The binder covers a patch of its target made of a short, largely hydrophobic strand and nearby loops that carry charged side chains. The target is a T9SS type A sorting domain-containing protein from Barnesiella intestinihominis, possibly a single domain of it, and the binder is a nanobody.

Target sequence: MRIYPTTVSGELFVCGAESPIYICNLAGHIVSIIDTTEEITVVDMSRLVAGVYLVRTGDKVVRLVKL

Starting nanobody: QVQLVESGGGLVQAGGSLRLSCAVSGRDASSLTIGWFRQAPGKEREFVAGISANGRIAYVADSAKGRFTISRDNAKNSVYLQMDSLKPEDTALYYCAAGYISAGTLLAEADSYDYWGQGTQVTVSS

Predicted starting complex, target first:
């Protein structure tokens, strides 16, 4: 799994994810869940407040900053 | 102008069941992510369960996992929350909310939702 950009304001691109993709805050709460049907999934981050998030898919975790 | 009307609340004994309905008007429910939230007196509103517009993602919060089921009936333009094995701590005002986002996305934070119903009271006695 690869995500870009890792500092994001609008759209996040997630490559090679297992469905579903979980977006979690640092408290461990899920804030969004996205179904992936393609090799590259476009995730809309515009609704989330600024902060640090974790992107989870399968057993992989990647850190993300939302501006 | 999307409108949401909750129904199905009431008083029930612990261990009982209720089915909440969220009737959507003004737009097809199949174009909306729908979430159920609840608020007990003196507490913040909390996510209970949600379903994506296309129905492929359904998620139930840990506090209700295994007891609550969310479903969608597009023919009735409605979303349902089946609540089984109810506990006194489930007592709260239950709201449905709707957000307009991509079809496969579920939103689990209240601030991400655009439209809200008036709420339906669920009271679980011991």

Residues are numbered sequentially along each chain, not by an antibody scheme. Every structure and outcome here comes from computer prediction, with nothing measured at the bench.

At the start, the nanobody's CDR3 loop forms backbone hydrogen bonds along the target's Val31 to Asp35 stretch and also reaches target Arg47, while CDR2 meets target Ile30, Ile33 and Asp35. Each round makes substitutions in the working design, the best nanobody so far, and is judged against it.

## Round 1: position 57

What does Ile57→Val do in CDR2? It is predicted to destabilize the complex. Ile57 rests against target Ile33 and Asp35, and valine is one carbon shorter. The variant has no reliable docked structure, so contacts cannot explain the loss, and the substitution is dropped.

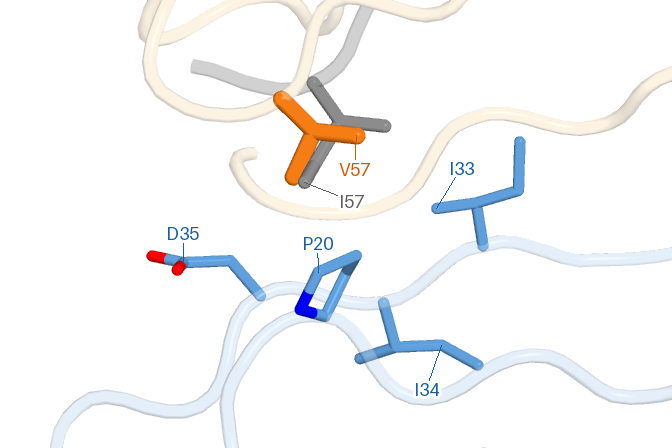
Ile57→Val near target Ile33, Ile34 and Asp35, with the old side chain in gray, the new one in orange and target residues in blue. Here and below, any dashes link polar atoms that lie close in one sampled model; the text goes by what most predictions agree on, which may be fewer bonds.

## Round 2: positions 55 and 104

How does the design fare with Gly55→Ser in CDR2 and Gly104→Ser in CDR3? Predicted binding is stronger, and both are kept. Position 55 makes no consistent contact before or after. Ser104 retains the glycine's backbone hydrogen bond with target Asp35 and also packs against that residue. A small polar side chain plausibly suits this acidic spot, though the pair shares the credit.

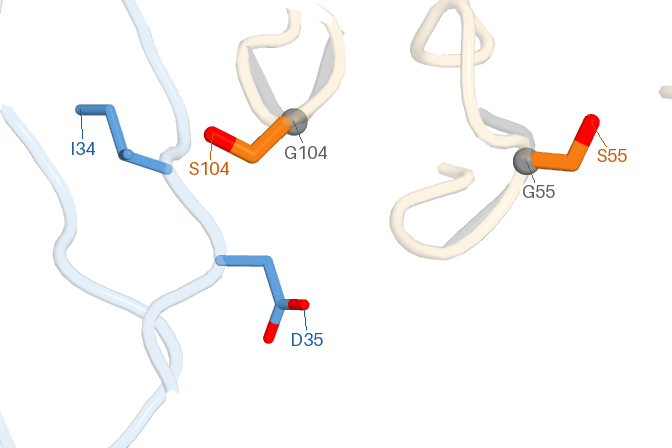
Gly104→Ser and Gly55→Ser with target Ile34 and Asp35.

## Round 3: position 56

What follows from Arg56→His in CDR2? The substitution is predicted to be severely damaging. Arg56 lies against target Asp35 and forms a salt bridge with it. Histidine is shorter and mostly uncharged, so it probably cannot replace that pairing, although the variant's placement is too uncertain to tell. Arginine stays.

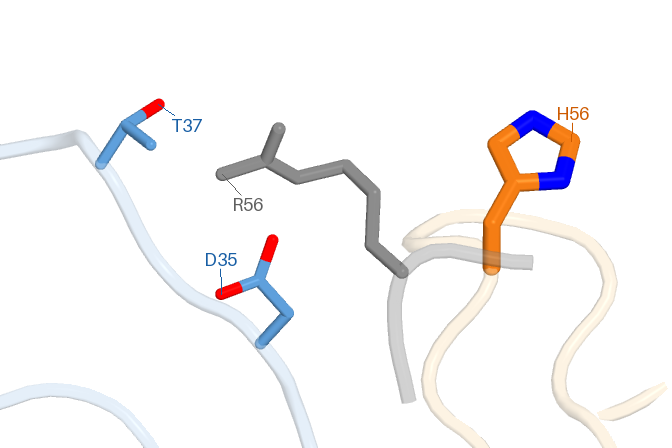
Arg56→His, overlaid on the earlier design's pose, with target Asp35 and Thr37.

## Round 4: position 99

How does Gly99→Val in CDR3 turn out? It is computed to be favorable and joins the working design. The glycine has no stable contact, whereas valine grazes target Arg47. Binder Ser112 gains a hydrogen bond to that arginine's backbone, while binder Tyr100 loses its backbone bond to it. The new contact is light, so some of the benefit may come from valine restraining a flexible loop.

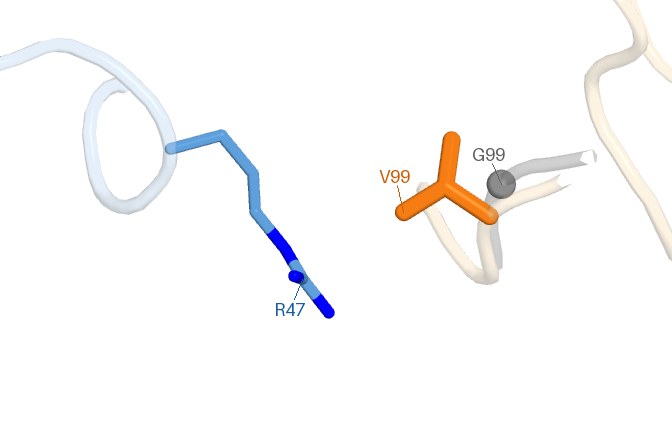
Gly99→Val beside target Arg47.

## Round 5: positions 100 and 106

What happens with Tyr100→Ala and Leu106→Gln in CDR3? The pair is predicted to destabilize the complex greatly and is discarded. Tyr100 only brushes target Arg47, but Leu106 packs against target Ile33 and hydrogen-bonds through its backbone to Ser32 and Ile33. A polar glutamine may suit that greasy strand poorly. With no trustworthy structure for the variant, either substitution could be responsible.

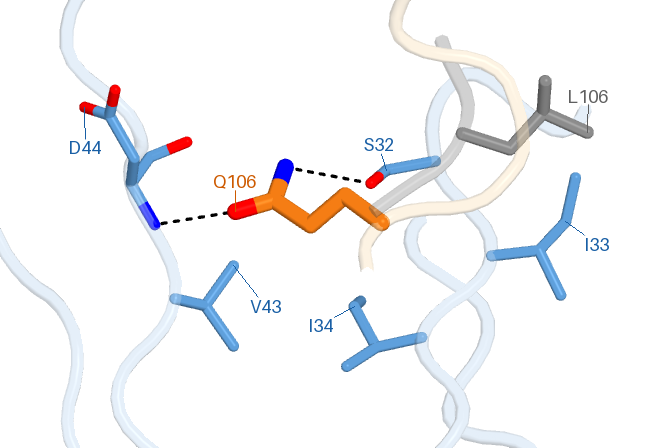
Leu106→Gln with target Ser32, Ile33 and Ile34.

## Round 6: position 57

What does Ile57→Val do in the current working design? This time it is predicted to be neutral, and it is not adopted. Ile57 now contacts target Ile33, Ile34 and Asp35, and valine gives up only Ile34. The contrast with round 1 suggests that a substitution's effect depends on the rest of the nanobody.

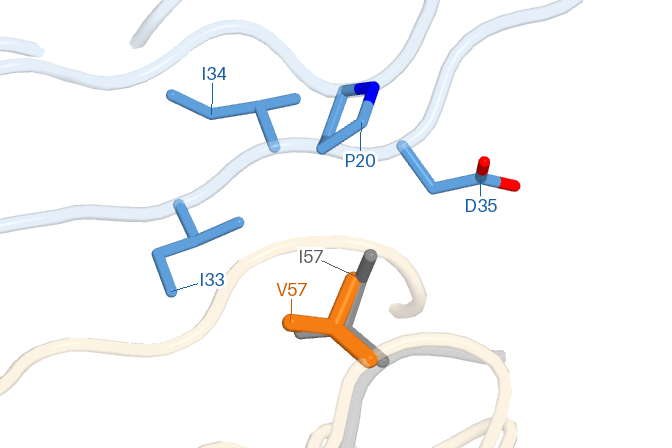
Ile57→Val with target Ile33, Ile34 and Asp35.

## Round 7: positions 57 and 111

And if Ile57→Val comes with Asp111→Ser in CDR3? Together they are predicted to be beneficial, and both carry forward. Val57 again contacts target Ile33 and Asp35 without Ile34. Asp111 has no steady partner, while serine just reaches target Val49. Since valine alone is neutral in this design, the gain points to Ser111, perhaps because it removes a negative charge near a hydrophobic side chain.

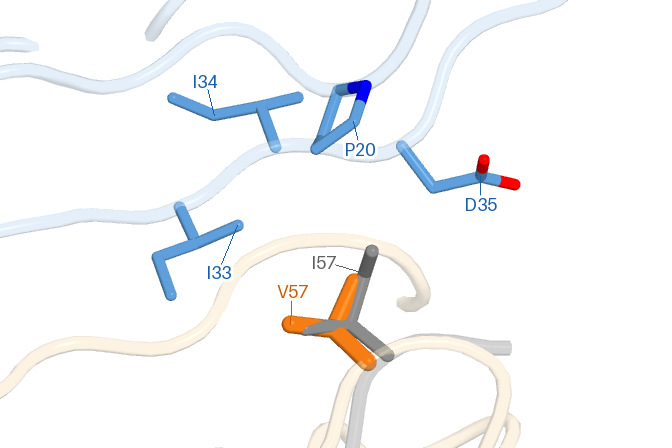
Ile57→Val beside target Ile33, Ile34 and Asp35.

## Round 8: positions 106 and 107

What comes of Leu106→Ile and Leu107→Ile in CDR3? Predicted binding is much weaker, so both leucines remain. The contacts do not account for this. Ile106 keeps the backbone bonds to target Ser32 and Ile33 and packs on Ile33, which Leu106 does not do in this working design. Position 107 lies against target Arg47 either way. Isoleucine branches closer to the backbone, which might strain the loop.

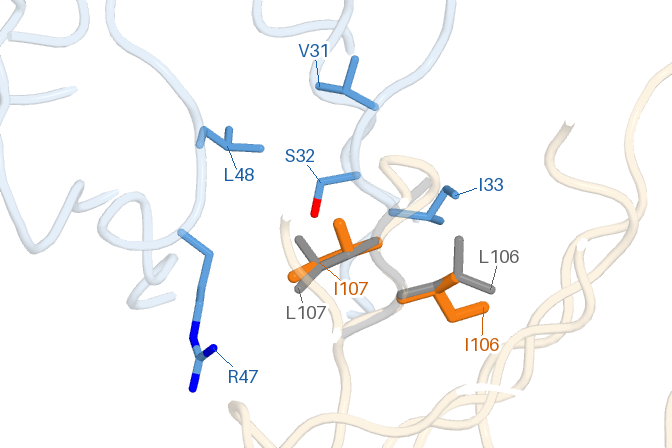
Leu106→Ile and Leu107→Ile with target Val31, Ser32, Ile33 and Arg47.

## Round 9: positions 99 and 114

How do Val99→Tyr and Asp114→Tyr in CDR3 fare? They are computed to be highly unfavorable and are set aside. In the working design, Val99 packs against target Arg47 and Asp114 forms a salt bridge with it. The variant yields no dependable binding arrangement. Two large rings may crowd the arginine, and tyrosine cannot supply the aspartate's charge.

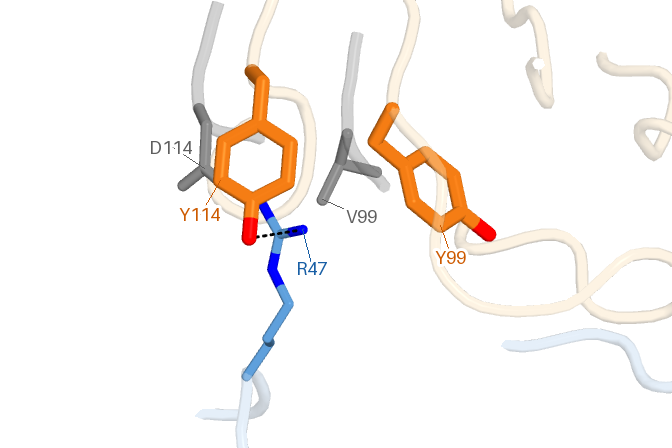
Asp114→Tyr and Val99→Tyr around target Arg47.

## Round 10: positions 101 and 109

What about Ile101→Pro with Glu109→Gly, both in CDR3? The combination is predicted to be strongly deleterious, and neither is kept. Ile101 normally rests on target Asp44 and Glu109 on target Val31, but the variant cannot be placed with confidence. Proline restricts a backbone and glycine loosens it, so either could disturb the loop as well as its packing.

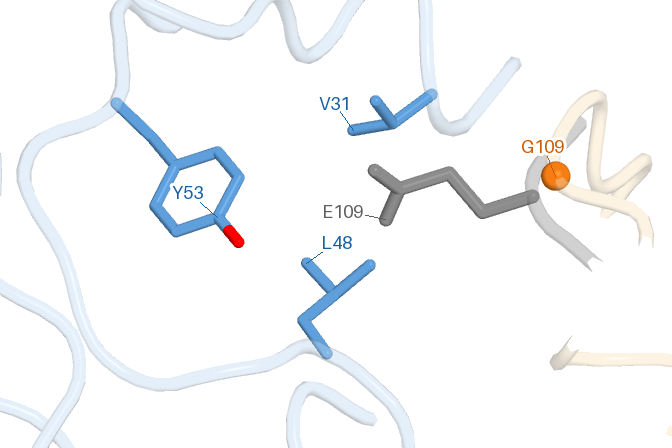
Glu109→Gly with target Val31, Leu48 and Tyr53.

## Round 11: positions 57 and 101

What is the effect of Val57→His in CDR2 and Ile101→His in CDR3? Predicted binding is far weaker, and the working design stands. His57 still meets target Ile33 and Asp35, and His101 adds target Arg47 to the existing Asp44 contact. However, binder Arg56 loses its packing and salt bridge with Asp35, and binder Tyr59 leaves target Ile30. The cost seems to fall on neighboring CDR2 residues, though it cannot be assigned to one histidine.

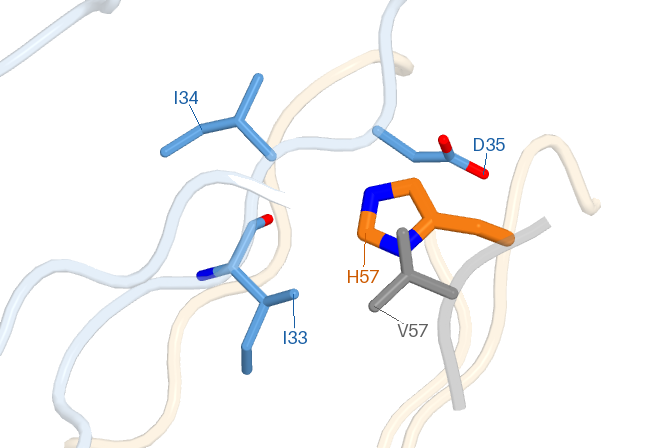
Val57→His with target Ile33, Ile34 and Asp35.

## Round 12: positions 104 and 106

Where do Ser104→Gly and Leu106→Pro in CDR3 lead? They are predicted to destabilize the complex severely and are left behind. Ser104 packs on target Asp35 and bonds to its backbone through both side chain and main chain, while Leu106's backbone bonds to target Ser32 and Ile33. No credible docked structure emerges for the variant. Glycine lacks the hydroxyl and proline the backbone NH, so pairing with the strand probably suffers.

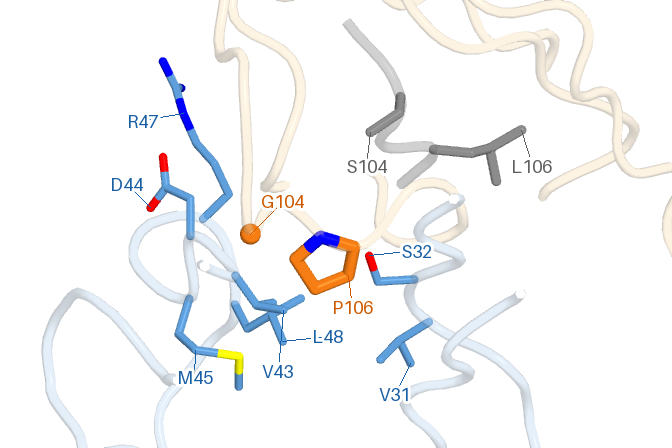
Ser104→Gly and Leu106→Pro, overlaid on the earlier design's pose, with target Val31, Ser32, Asp44 and Arg47.

## Round 13: positions 111 and 114

How does the complex respond to Ser111→Met and Asp114→Thr in CDR3? The pair is computed to be unfavorable and is not retained. Methionine packs against target Val49, which serine only skims. Threonine hydrogen-bonds to target Arg47 in place of the aspartate's salt bridge. The extra packing may not repay the lost charge pairing, or methionine may itself be a poor fit.

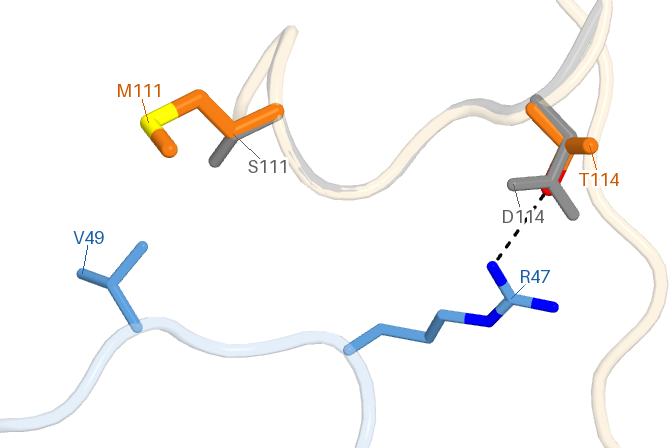
Asp114→Thr and Ser111→Met with target Arg47 and Val49.

## Round 14: positions 56 and 112

What results from Arg56→Trp in CDR2 and Ser112→Pro in CDR3? They are predicted to be very damaging, and both are rejected. Tryptophan loses the salt bridge and hardly reaches target Asp35. Proline packs against target Arg47 but gives up the serine's hydrogen bond to its backbone, while binder Tyr100 regains a backbone bond to that arginine. Two polar interactions are traded for nonpolar contact, which likely suits these charged residues poorly.

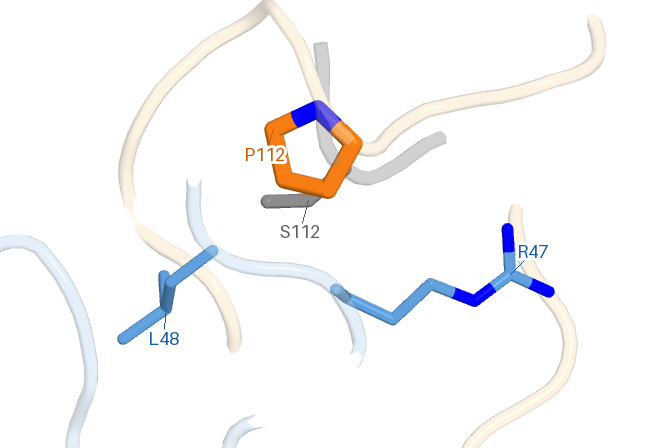
Ser112→Pro with target Arg47 and Leu48.

## Round 15: position 99

What does Val99→Tyr do by itself? Predicted binding is much weaker, so valine stays. Val99 fits against target Arg47, whereas the tyrosine variant has no reliable placement. This substitution alone is enough to produce a large loss like that of round 9. Since valine outperforms both glycine and tyrosine, the position appears to suit a compact side chain.

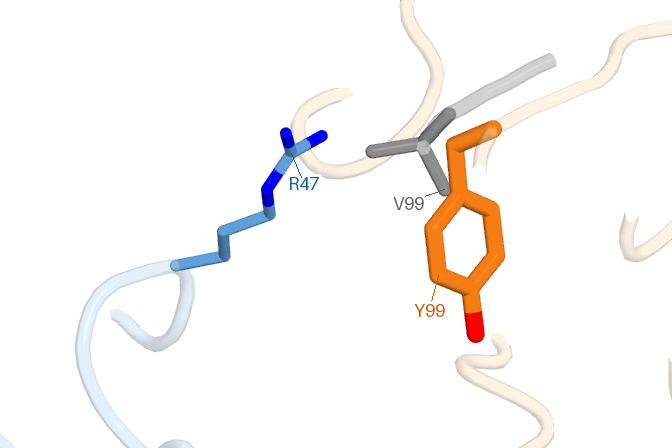
Val99→Tyr beside target Arg47.

## Round 16: position 108

How does Ala108→Leu in CDR3 play out? It is predicted to stabilize the complex and enters the working design. Alanine packs only on target Val31. Leucine keeps the backbone hydrogen bond with Val31 and spreads across target Ile30, Val31, Ser32 and Ile33. Binder Tyr59 loses its contact with Ile30, but the broader cover of this hydrophobic stretch apparently outweighs that.

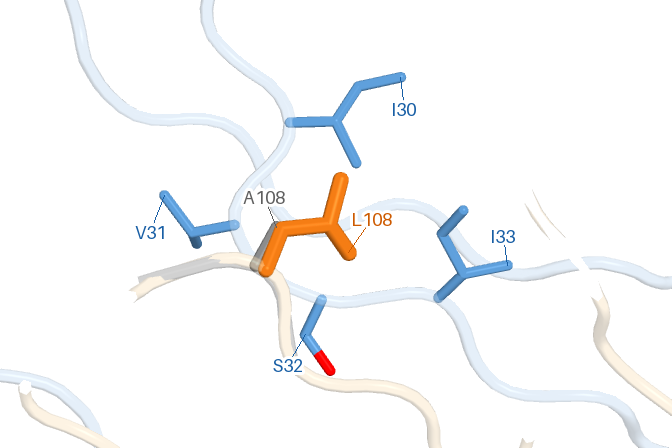
Ala108→Leu with target Ile30, Val31, Ser32 and Ile33.

## Round 17: positions 105 and 111

What do Thr105→Leu and Ser111→Lys bring to CDR3? They are predicted to be deleterious, and neither is taken up. Leucine contacts target Ile34 as threonine does, lysine packs on target Val49, and binder Arg56 gains a hydrogen bond to the backbone of target Asp35. Yet binder Ser104 loses its packing and side-chain bond with Asp35, and binder Leu106 loses its packing on target Ile33. The larger side chains may shift the loop along the strand.

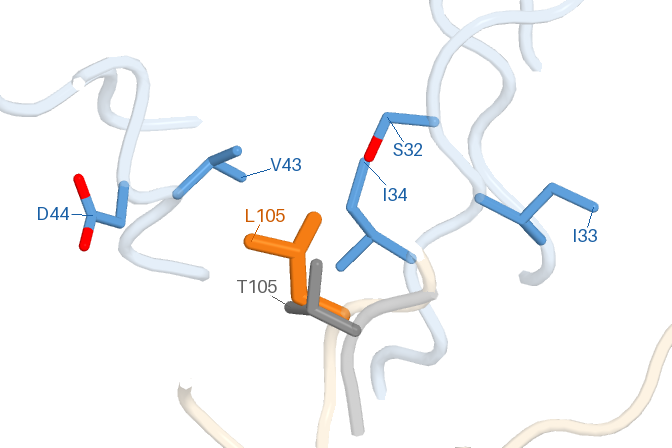
Thr105→Leu with target Ser32, Ile33, Ile34 and Asp44.

## What the target wants

The best design overall is the one from round 16, carrying Gly55→Ser, Ile57→Val, Gly99→Val, Gly104→Ser, Ala108→Leu and Asp111→Ser. Its interface is modelled with confidence, and its predicted binding is far stronger than that of the starting nanobody.

Final nanobody: QVQLVESGGGLVQAGGSLRLSCAVSGRDASSLTIGWFRQAPGKEREFVAGISANSRVAYVADSAKGRFTISRDNAKNSVYLQMDSLKPEDTALYYCAAVYISASTLLLEASSYDYWGQGTQVTVSS

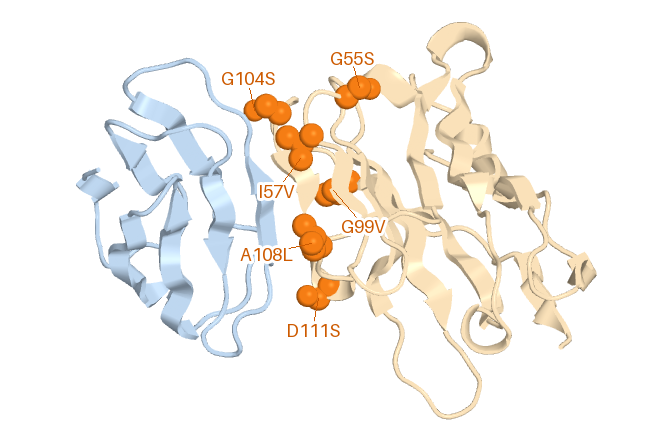
The whole final complex, with the target in pale blue, the binder in pale orange and side chains that differ from the start as orange spheres.

The predictions favor a CDR3 whose backbone pairs with the target's Val31 to Asp35 stretch through binder positions 104, 106 and 108. They favor a small serine at 104 and leucines at 106 and 108 over the hydrophobic strand, with Val57 and Tyr59 of CDR2 also covering target Ile33.

On either side, they favor opposite charges: binder Arg56 for target Asp35, and binder Asp114 for target Arg47. That arginine is further held by a compact Val99, by Leu107 and by a hydrogen bond from Ser112. A small, uncharged residue appears to suit binder position 111.

The predictions disfavor replacing Arg56 or putting a bulky ring at 99. Variants that remove Asp114, replace Leu106, lengthen residue 111 or put proline into CDR3 also fare worse, though each is seen only alongside another substitution. Added contact is most promising where it leaves the backbone pairing and both salt bridges intact.